The target was a bacterial BrnT family toxin.

Target sequence: MNFEWDEAKNRANIKKHGVSCNEAATIFADKNILSLPDEEHSEAEERWVSVGISKTLKVLFVAHLSLTPQNGGTIRIFSARKAEPDEERDYAASAVTPENRTA

Starting binder sequence: ESFEEQVRRYENSPDARRTMELIAKRWKGKRARQRGASPAEVAALGLSPAERAEYEALYEKRRPLKVRRVEMAKQQ

Predicted complex (target, then binder):
């Protein structure tokens, strides 16, 4: 899986939210990741929102594209921030795996 | 029934599917509010009071699975 982002947007995101796109990318290793389509912005390209735990143990809210197969499964990240409490709760409500899930 | 079988049964259950439907709907309402939609449109897209209560009930039904998974992790 490959990741990309605009570096100017990455710098703005760090200034605004304290979260880098590089850290945001790490949520995609979370087996319990919650992903939903963002229908309000997706007419030509499907936009997604994902909530997951980063490698630094933060629950992050990440806006991204899931690019088509011609891009070899690339995820383009637009923005990231810490998840709000209600979003964290949705993450907990949706995440069910056989093992290794926190309460 | 093993813990793994309980989780598989849940993942294939109407409860799991309904939970995802309610989350998607809650996010639609939230996003509509963020874009400045009318209160009527936000209410139509998001969770009704009955659906919010349903969400909470489904959440509470899952608590035993979450507790057992934490306990199993501690056994390592």

All structures and changes in binding described here were predicted, not measured.

Swapping N12->Q and V67->L into the binder gave a stronger predicted binder. Position 12, in helix 1, made no steady contact either way, while L67 in helix 4 just grazed target A92. Elsewhere, binder Q6 gained a hydrogen bond to the backbone of target E99, so the benefit may have been indirect. This mutant became the current lead.

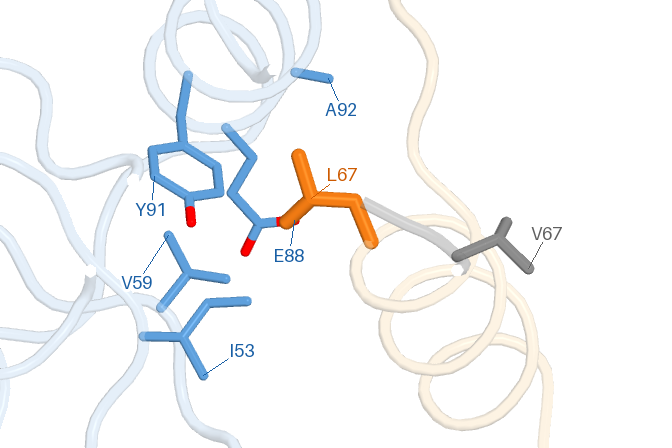
V67->L near target Y91 and A92, with the old binder overlaid on the new pose (old side chain gray, new orange, target residues blue). In every panel, a dashed line is a polar contact in that particular model; the text goes by what most predictions agree on, which may be fewer bonds.

With E1->S and R26->Y, predicted binding suffered severely, and no reliable pose emerged. Binder E1 had no lasting contact, but R26 in helix 2 had formed salt bridges with target D86 and D90. Placing a neutral ring against these acids was the likelier cause.

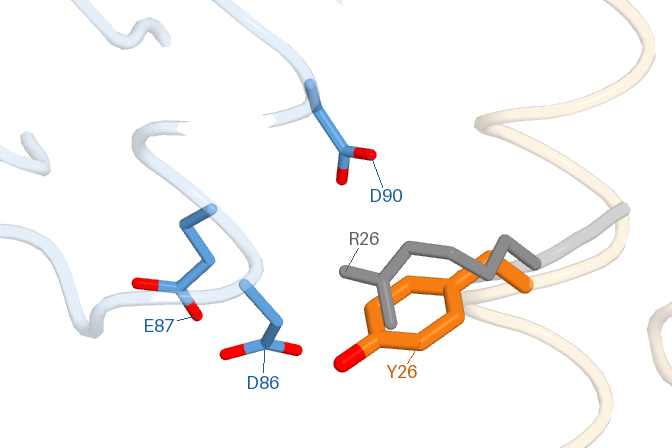
R26->Y, overlaid on the earlier pose, with target D86, E87 and D90.

E1->R and T19->V disfavored binding in the prediction. R1 stayed off the target, and V19 in helix 2 rested on target A93 as threonine had. The binder shifted and its F3 left target K31 and V96, though the mutated residues' own contacts did not explain why.

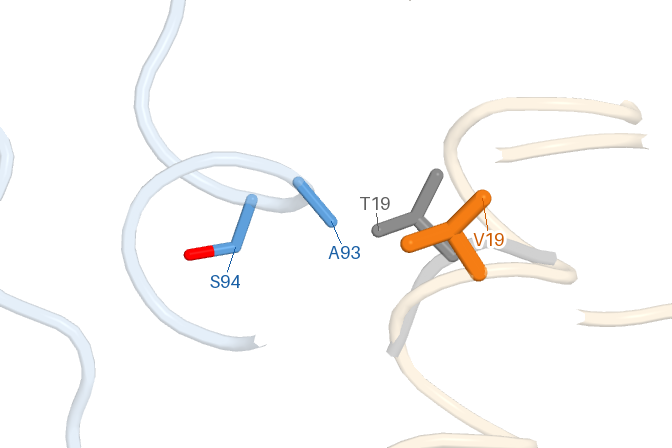
T19->V beside target A93 and S94.

R31->E and L67->M, when placed in the current lead, shifted predicted binding unfavorably. Binder R31 in helix 2 had only brushed target F61, whereas glutamate sat close to target D38 and E40, which probably repelled it. M67 also lost the faint touch on target A92.

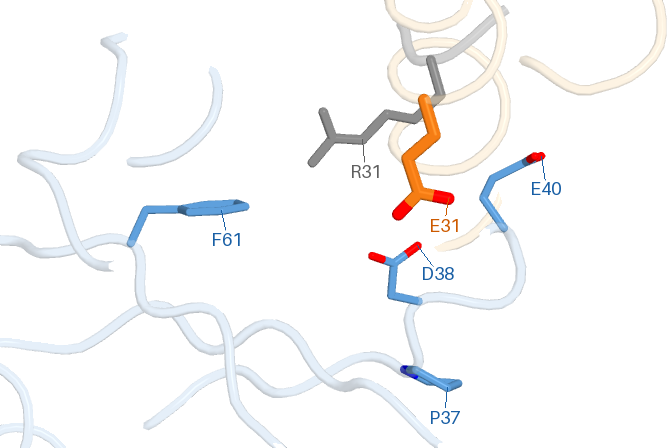
R31->E near target D38, E40 and F61.

Applied to the current lead, F3->L and W27->P strongly disfavored predicted binding, leaving no dependable pose. Binder F3 had lain against target K31, V96 and P98. W27 had covered target L36, V49, V51 and F61 and hydrogen-bonded to D90. Proline could replace neither role and may have distorted helix 2.

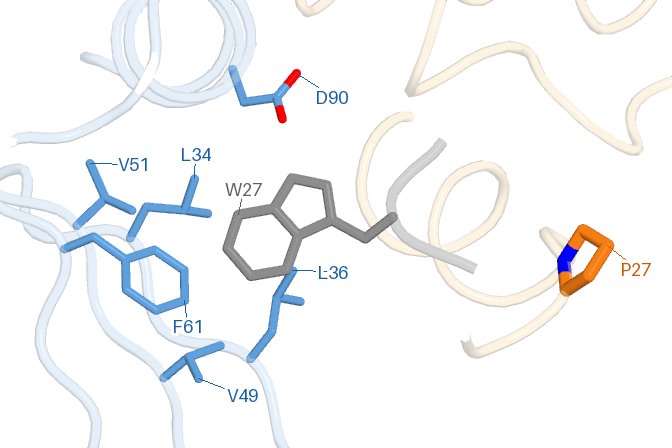
W27->P, overlaid on the earlier pose, with target L36, V49, V51, F61 and D90.

With S48->T and K66->L swapped in, the binder ended up far stronger in the prediction. Loop position 48 stayed clear of the target. In helix 4, L66 settled on target A92 and A93, where lysine had found no steady hold, and this small nonpolar surface plausibly suited leucine better. The pose shifted, releasing binder F3 and letting Y10 hydrogen-bond to the backbone of target A93. The mutant became the current lead.

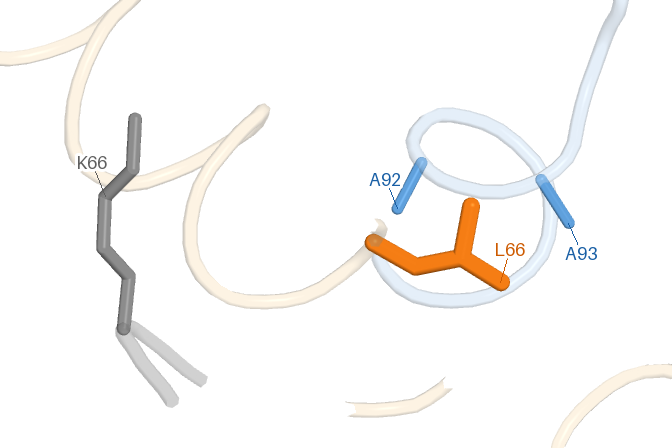
K66->L beside target A92 and A93, with the old binder overlaid on the new pose.

Introducing R26->K and K30->R left a weaker predicted binder. Both helix 2 positions kept their salt bridges, K26 to target D86 and D90, and R30 to target E84, D86 and E87. However, R30 also approached the like-charged target R81, and binder V70 left target Y91. Side-chain shape apparently mattered alongside charge.

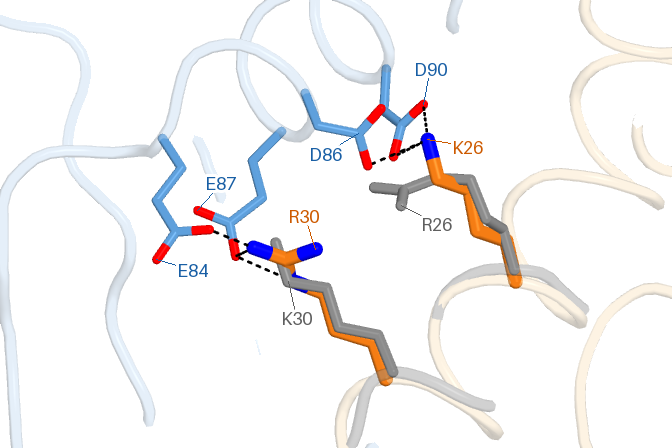
R26->K and K30->R facing target E84, D86, E87 and D90.

For W27->F and V70->R, computed binding fell sharply. Binder F27 still met target L36, V49 and F61, but lost V51 and, lacking the indole NH, the hydrogen bond to D90. R70 in helix 4 gave up valine's contact with target Y91 and A92, and the pose moved. Either loss could have contributed.

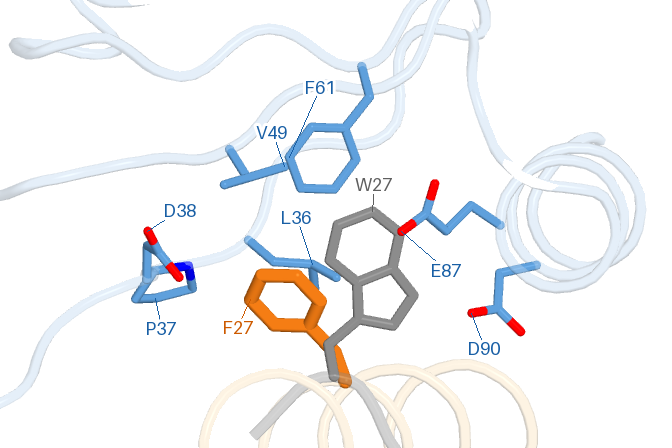
W27->F among target L36, V49, F61 and D90.

R35->Y and Y59->D worked against predicted binding. Binder Y35 in helix 2 reached target R47, A63 and F78 and hydrogen-bonded to the backbone of W48 and H64, where arginine had made no steady contact. D59 in helix 4 added a salt bridge to target R89. Yet the binder moved, losing contacts with target A93 and A95, which may have outweighed these gains.

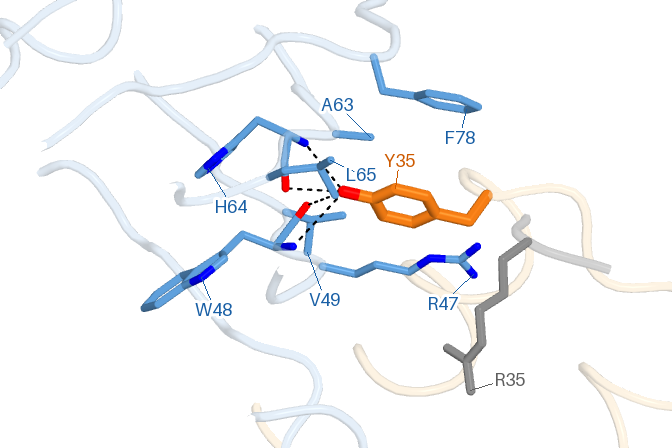
R35->Y near target R47, W48, A63, H64 and F78, with the old binder overlaid on the new pose.

Placed in the current lead, K30->Q and R69->Q shifted predicted binding steeply downward. Binder Q30 offered a hydrogen bond to target E87 in place of salt bridges to E84, D86 and E87. Q69 in helix 4 bonded to target T97, abandoning the backbone of A92 and S94. The pose changed, and neutral amides seemed poor substitutes for these charged groups.

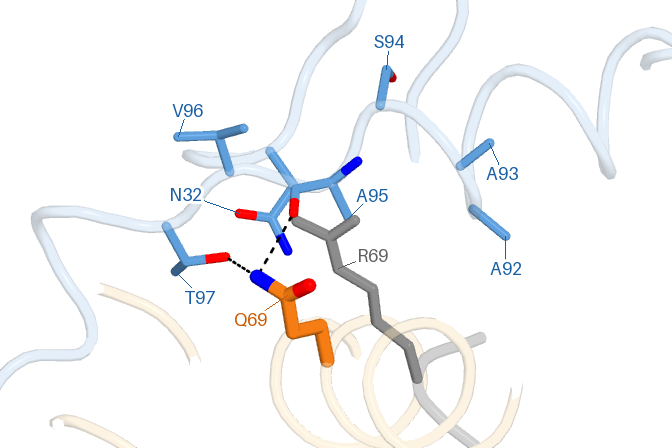
R69->Q near target A92, S94 and T97.

Applied together, E4->L and K30->R disfavored predicted binding. Position 4 in helix 1 remained out of contact. R30 bridged target D86 and E87 but missed E84, while binder W27 lost its packing against target E87 and D90. This second setback with R30 suggested that lysine fitted better, although the mutation was never tested alone.

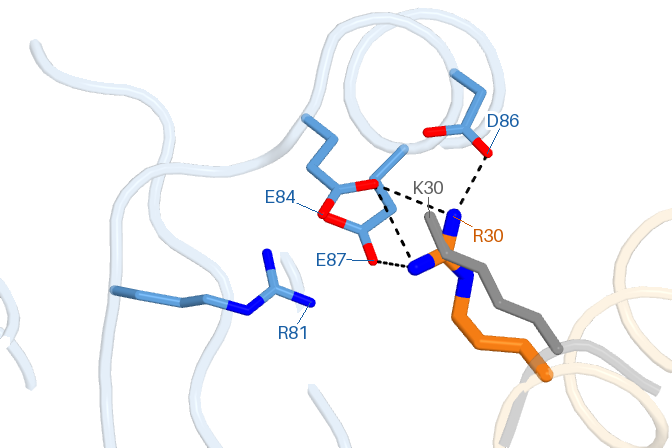
K30->R with target R81, E84, D86 and E87.

Once I23->K and Q34->L were swapped into helix 2, the binder ended up much weaker in the prediction, with no convincing pose. Binder Q34 had merely skimmed target R81, but I23 had nestled against target D90, A93 and S94. That close fit probably could not accommodate a long, charged side chain, despite the nearby acid.

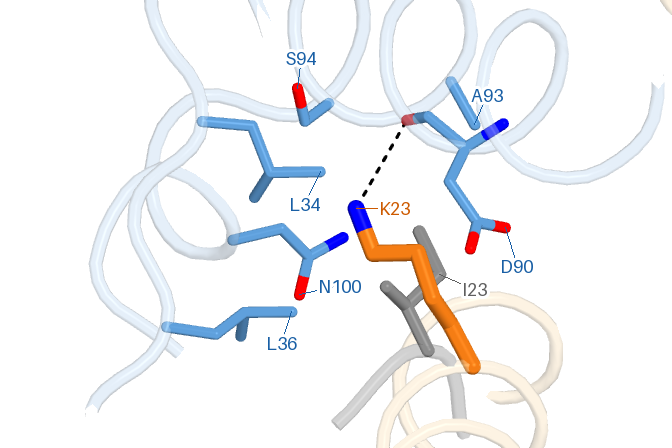
I23->K near target L34, D90, A93 and S94.

Swapping in Y10->F and I23->M produced a far weaker predicted binder. Without its hydroxyl, F10 in helix 1 lost the hydrogen bond to the backbone of target A93 and lay on target V96 instead. M23 kept isoleucine's partners and added target L34, so the contacts pointed more toward position 10, though methionine's flexibility may also have been costly.

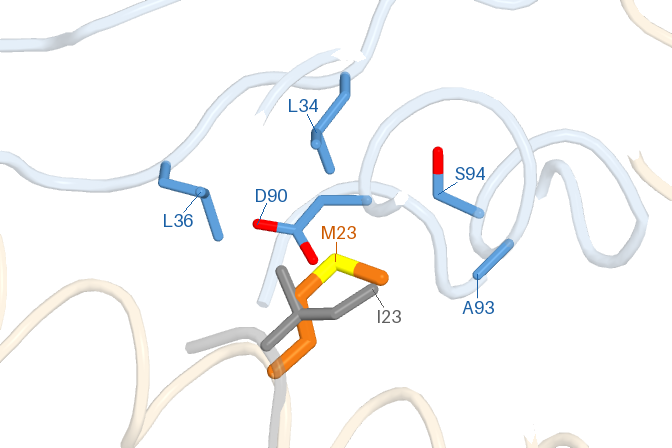
I23->M with target L34, D90, A93 and S94.

In the case of R62->H and V70->L, predicted binding improved. Position 62 in helix 4 had no steady contact before or after. The longer L70 lay against target E88 rather than Y91 and A92, while binder K74 gained contact with target V59 and binder E56 a salt bridge to target R89. Helix 4 may thus have sat more snugly. Both mutations were carried forward in the current lead.

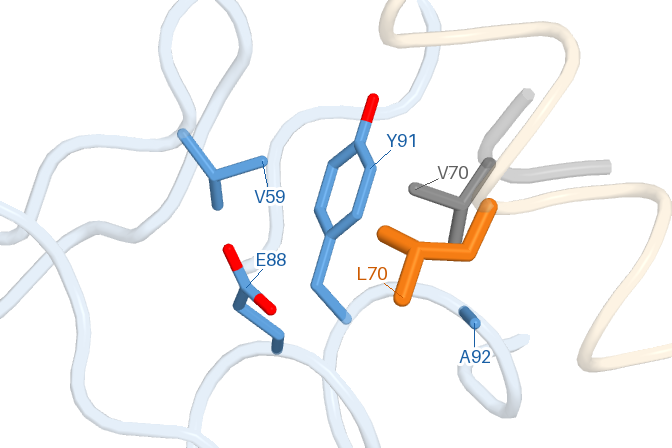
V70->L near target V59, E88, Y91 and A92.

At the edges of the binding region, R35->M and R69->H strongly disfavored predicted binding. Binder R35 had by now formed a salt bridge with target D38, which methionine exchanged for a glancing touch on target R47. H69 rested on target A95, probably too short to keep arginine's hydrogen bonds to the backbone of A92 and S94.

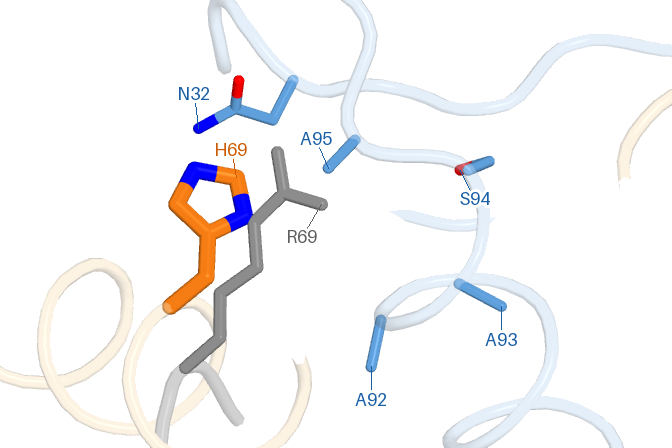
R69->H near target A92, S94 and A95.

R69->Y and L70->Q, added to the current lead, moved predicted binding unfavorably. Y69 hydrogen-bonded to target N32 and R101 but, like the other replacements there, surrendered the backbone bonds to A92 and S94. The polar Q70 left target E88 for A92, and binder Y10 lost its hold on target A93. The new bonds apparently did not compensate.

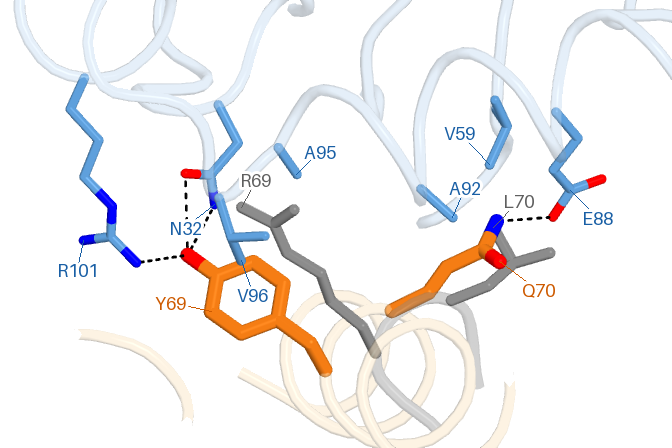
R69->Y and L70->Q with target N32, E88, A92, A95 and R101.

Applied to the current lead, A16->F and R31->Q reduced predicted binding. F16 in helix 2 leaned on target S94 and V96, where alanine had only grazed A95, and may have displaced binder Y10 from packing on target A93. Q31 still touched target D38 but lost arginine's salt bridge to it and its contact with target V49.

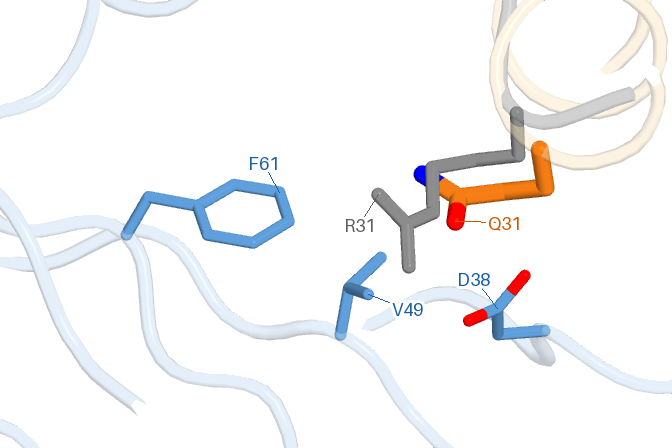
R31->Q beside target D38, V49 and F61.

With I23->H and L70->R swapped in, the binder ended up far weaker in the prediction. H23 kept isoleucine's neighbors and hydrogen-bonded to the backbone of target D90, while R70 formed a salt bridge with target E88. These additions did not explain the decline, but packing was lost elsewhere, including binder A73 on target I53, suggesting a poorer overall fit.

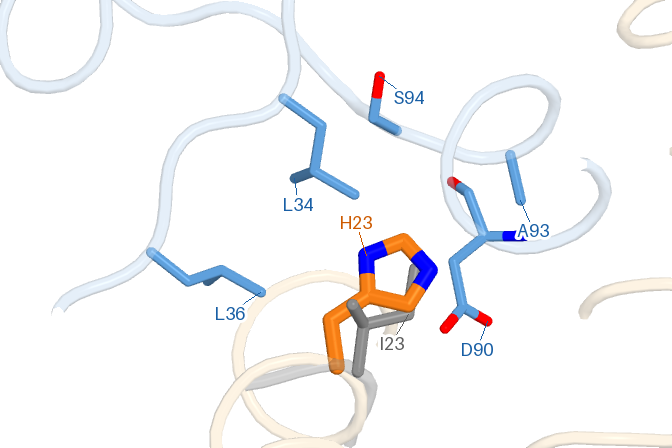
I23->H with target L34, D90, A93 and S94.

The best design carried N12->Q, S48->T, R62->H, K66->L, V67->L and V70->L. It was predicted to bind far better than the starting binder, with a confidently modelled interface.

Final binder sequence: ESFEEQVRRYEQSPDARRTMELIAKRWKGKRARQRGASPAEVAALGLTPAERAEYEALYEKHRPLLLRRLEMAKQQ

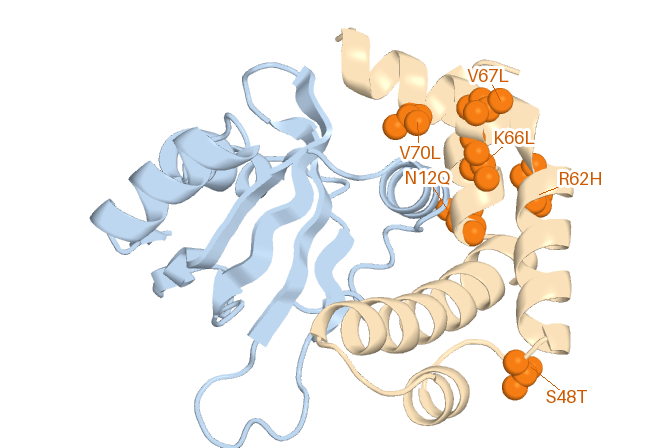
The final complex, with the target pale blue, the binder pale orange and side chains that differ from the start as orange spheres.

Because mutations came in pairs, preferences at single positions remained inferences. In binder helix 2, the predictions favored tryptophan at 27, covering target L36, V49, V51 and F61 while bonding to D90, and a branched, nonpolar isoleucine at 23. They favored positive charge around these, with R26 and K30 facing the target's E84, D86, E87 and D90, and R31 and R35 facing its D38. Along the target's stretch from E88 to S94, they favored leucines at binder positions 66 and 70, tyrosines at 55 and 59 against target R89, and backbone hydrogen bonds from binder Y10 and R69.

The predictions argued against neutralizing, reversing or even interchanging the basic residues of helix 2, replacing I23, W27 or R69, removing the Y10 hydroxyl, and placing polar or charged side chains at 70. New contacts generally did not pay when they came at the expense of these established ones.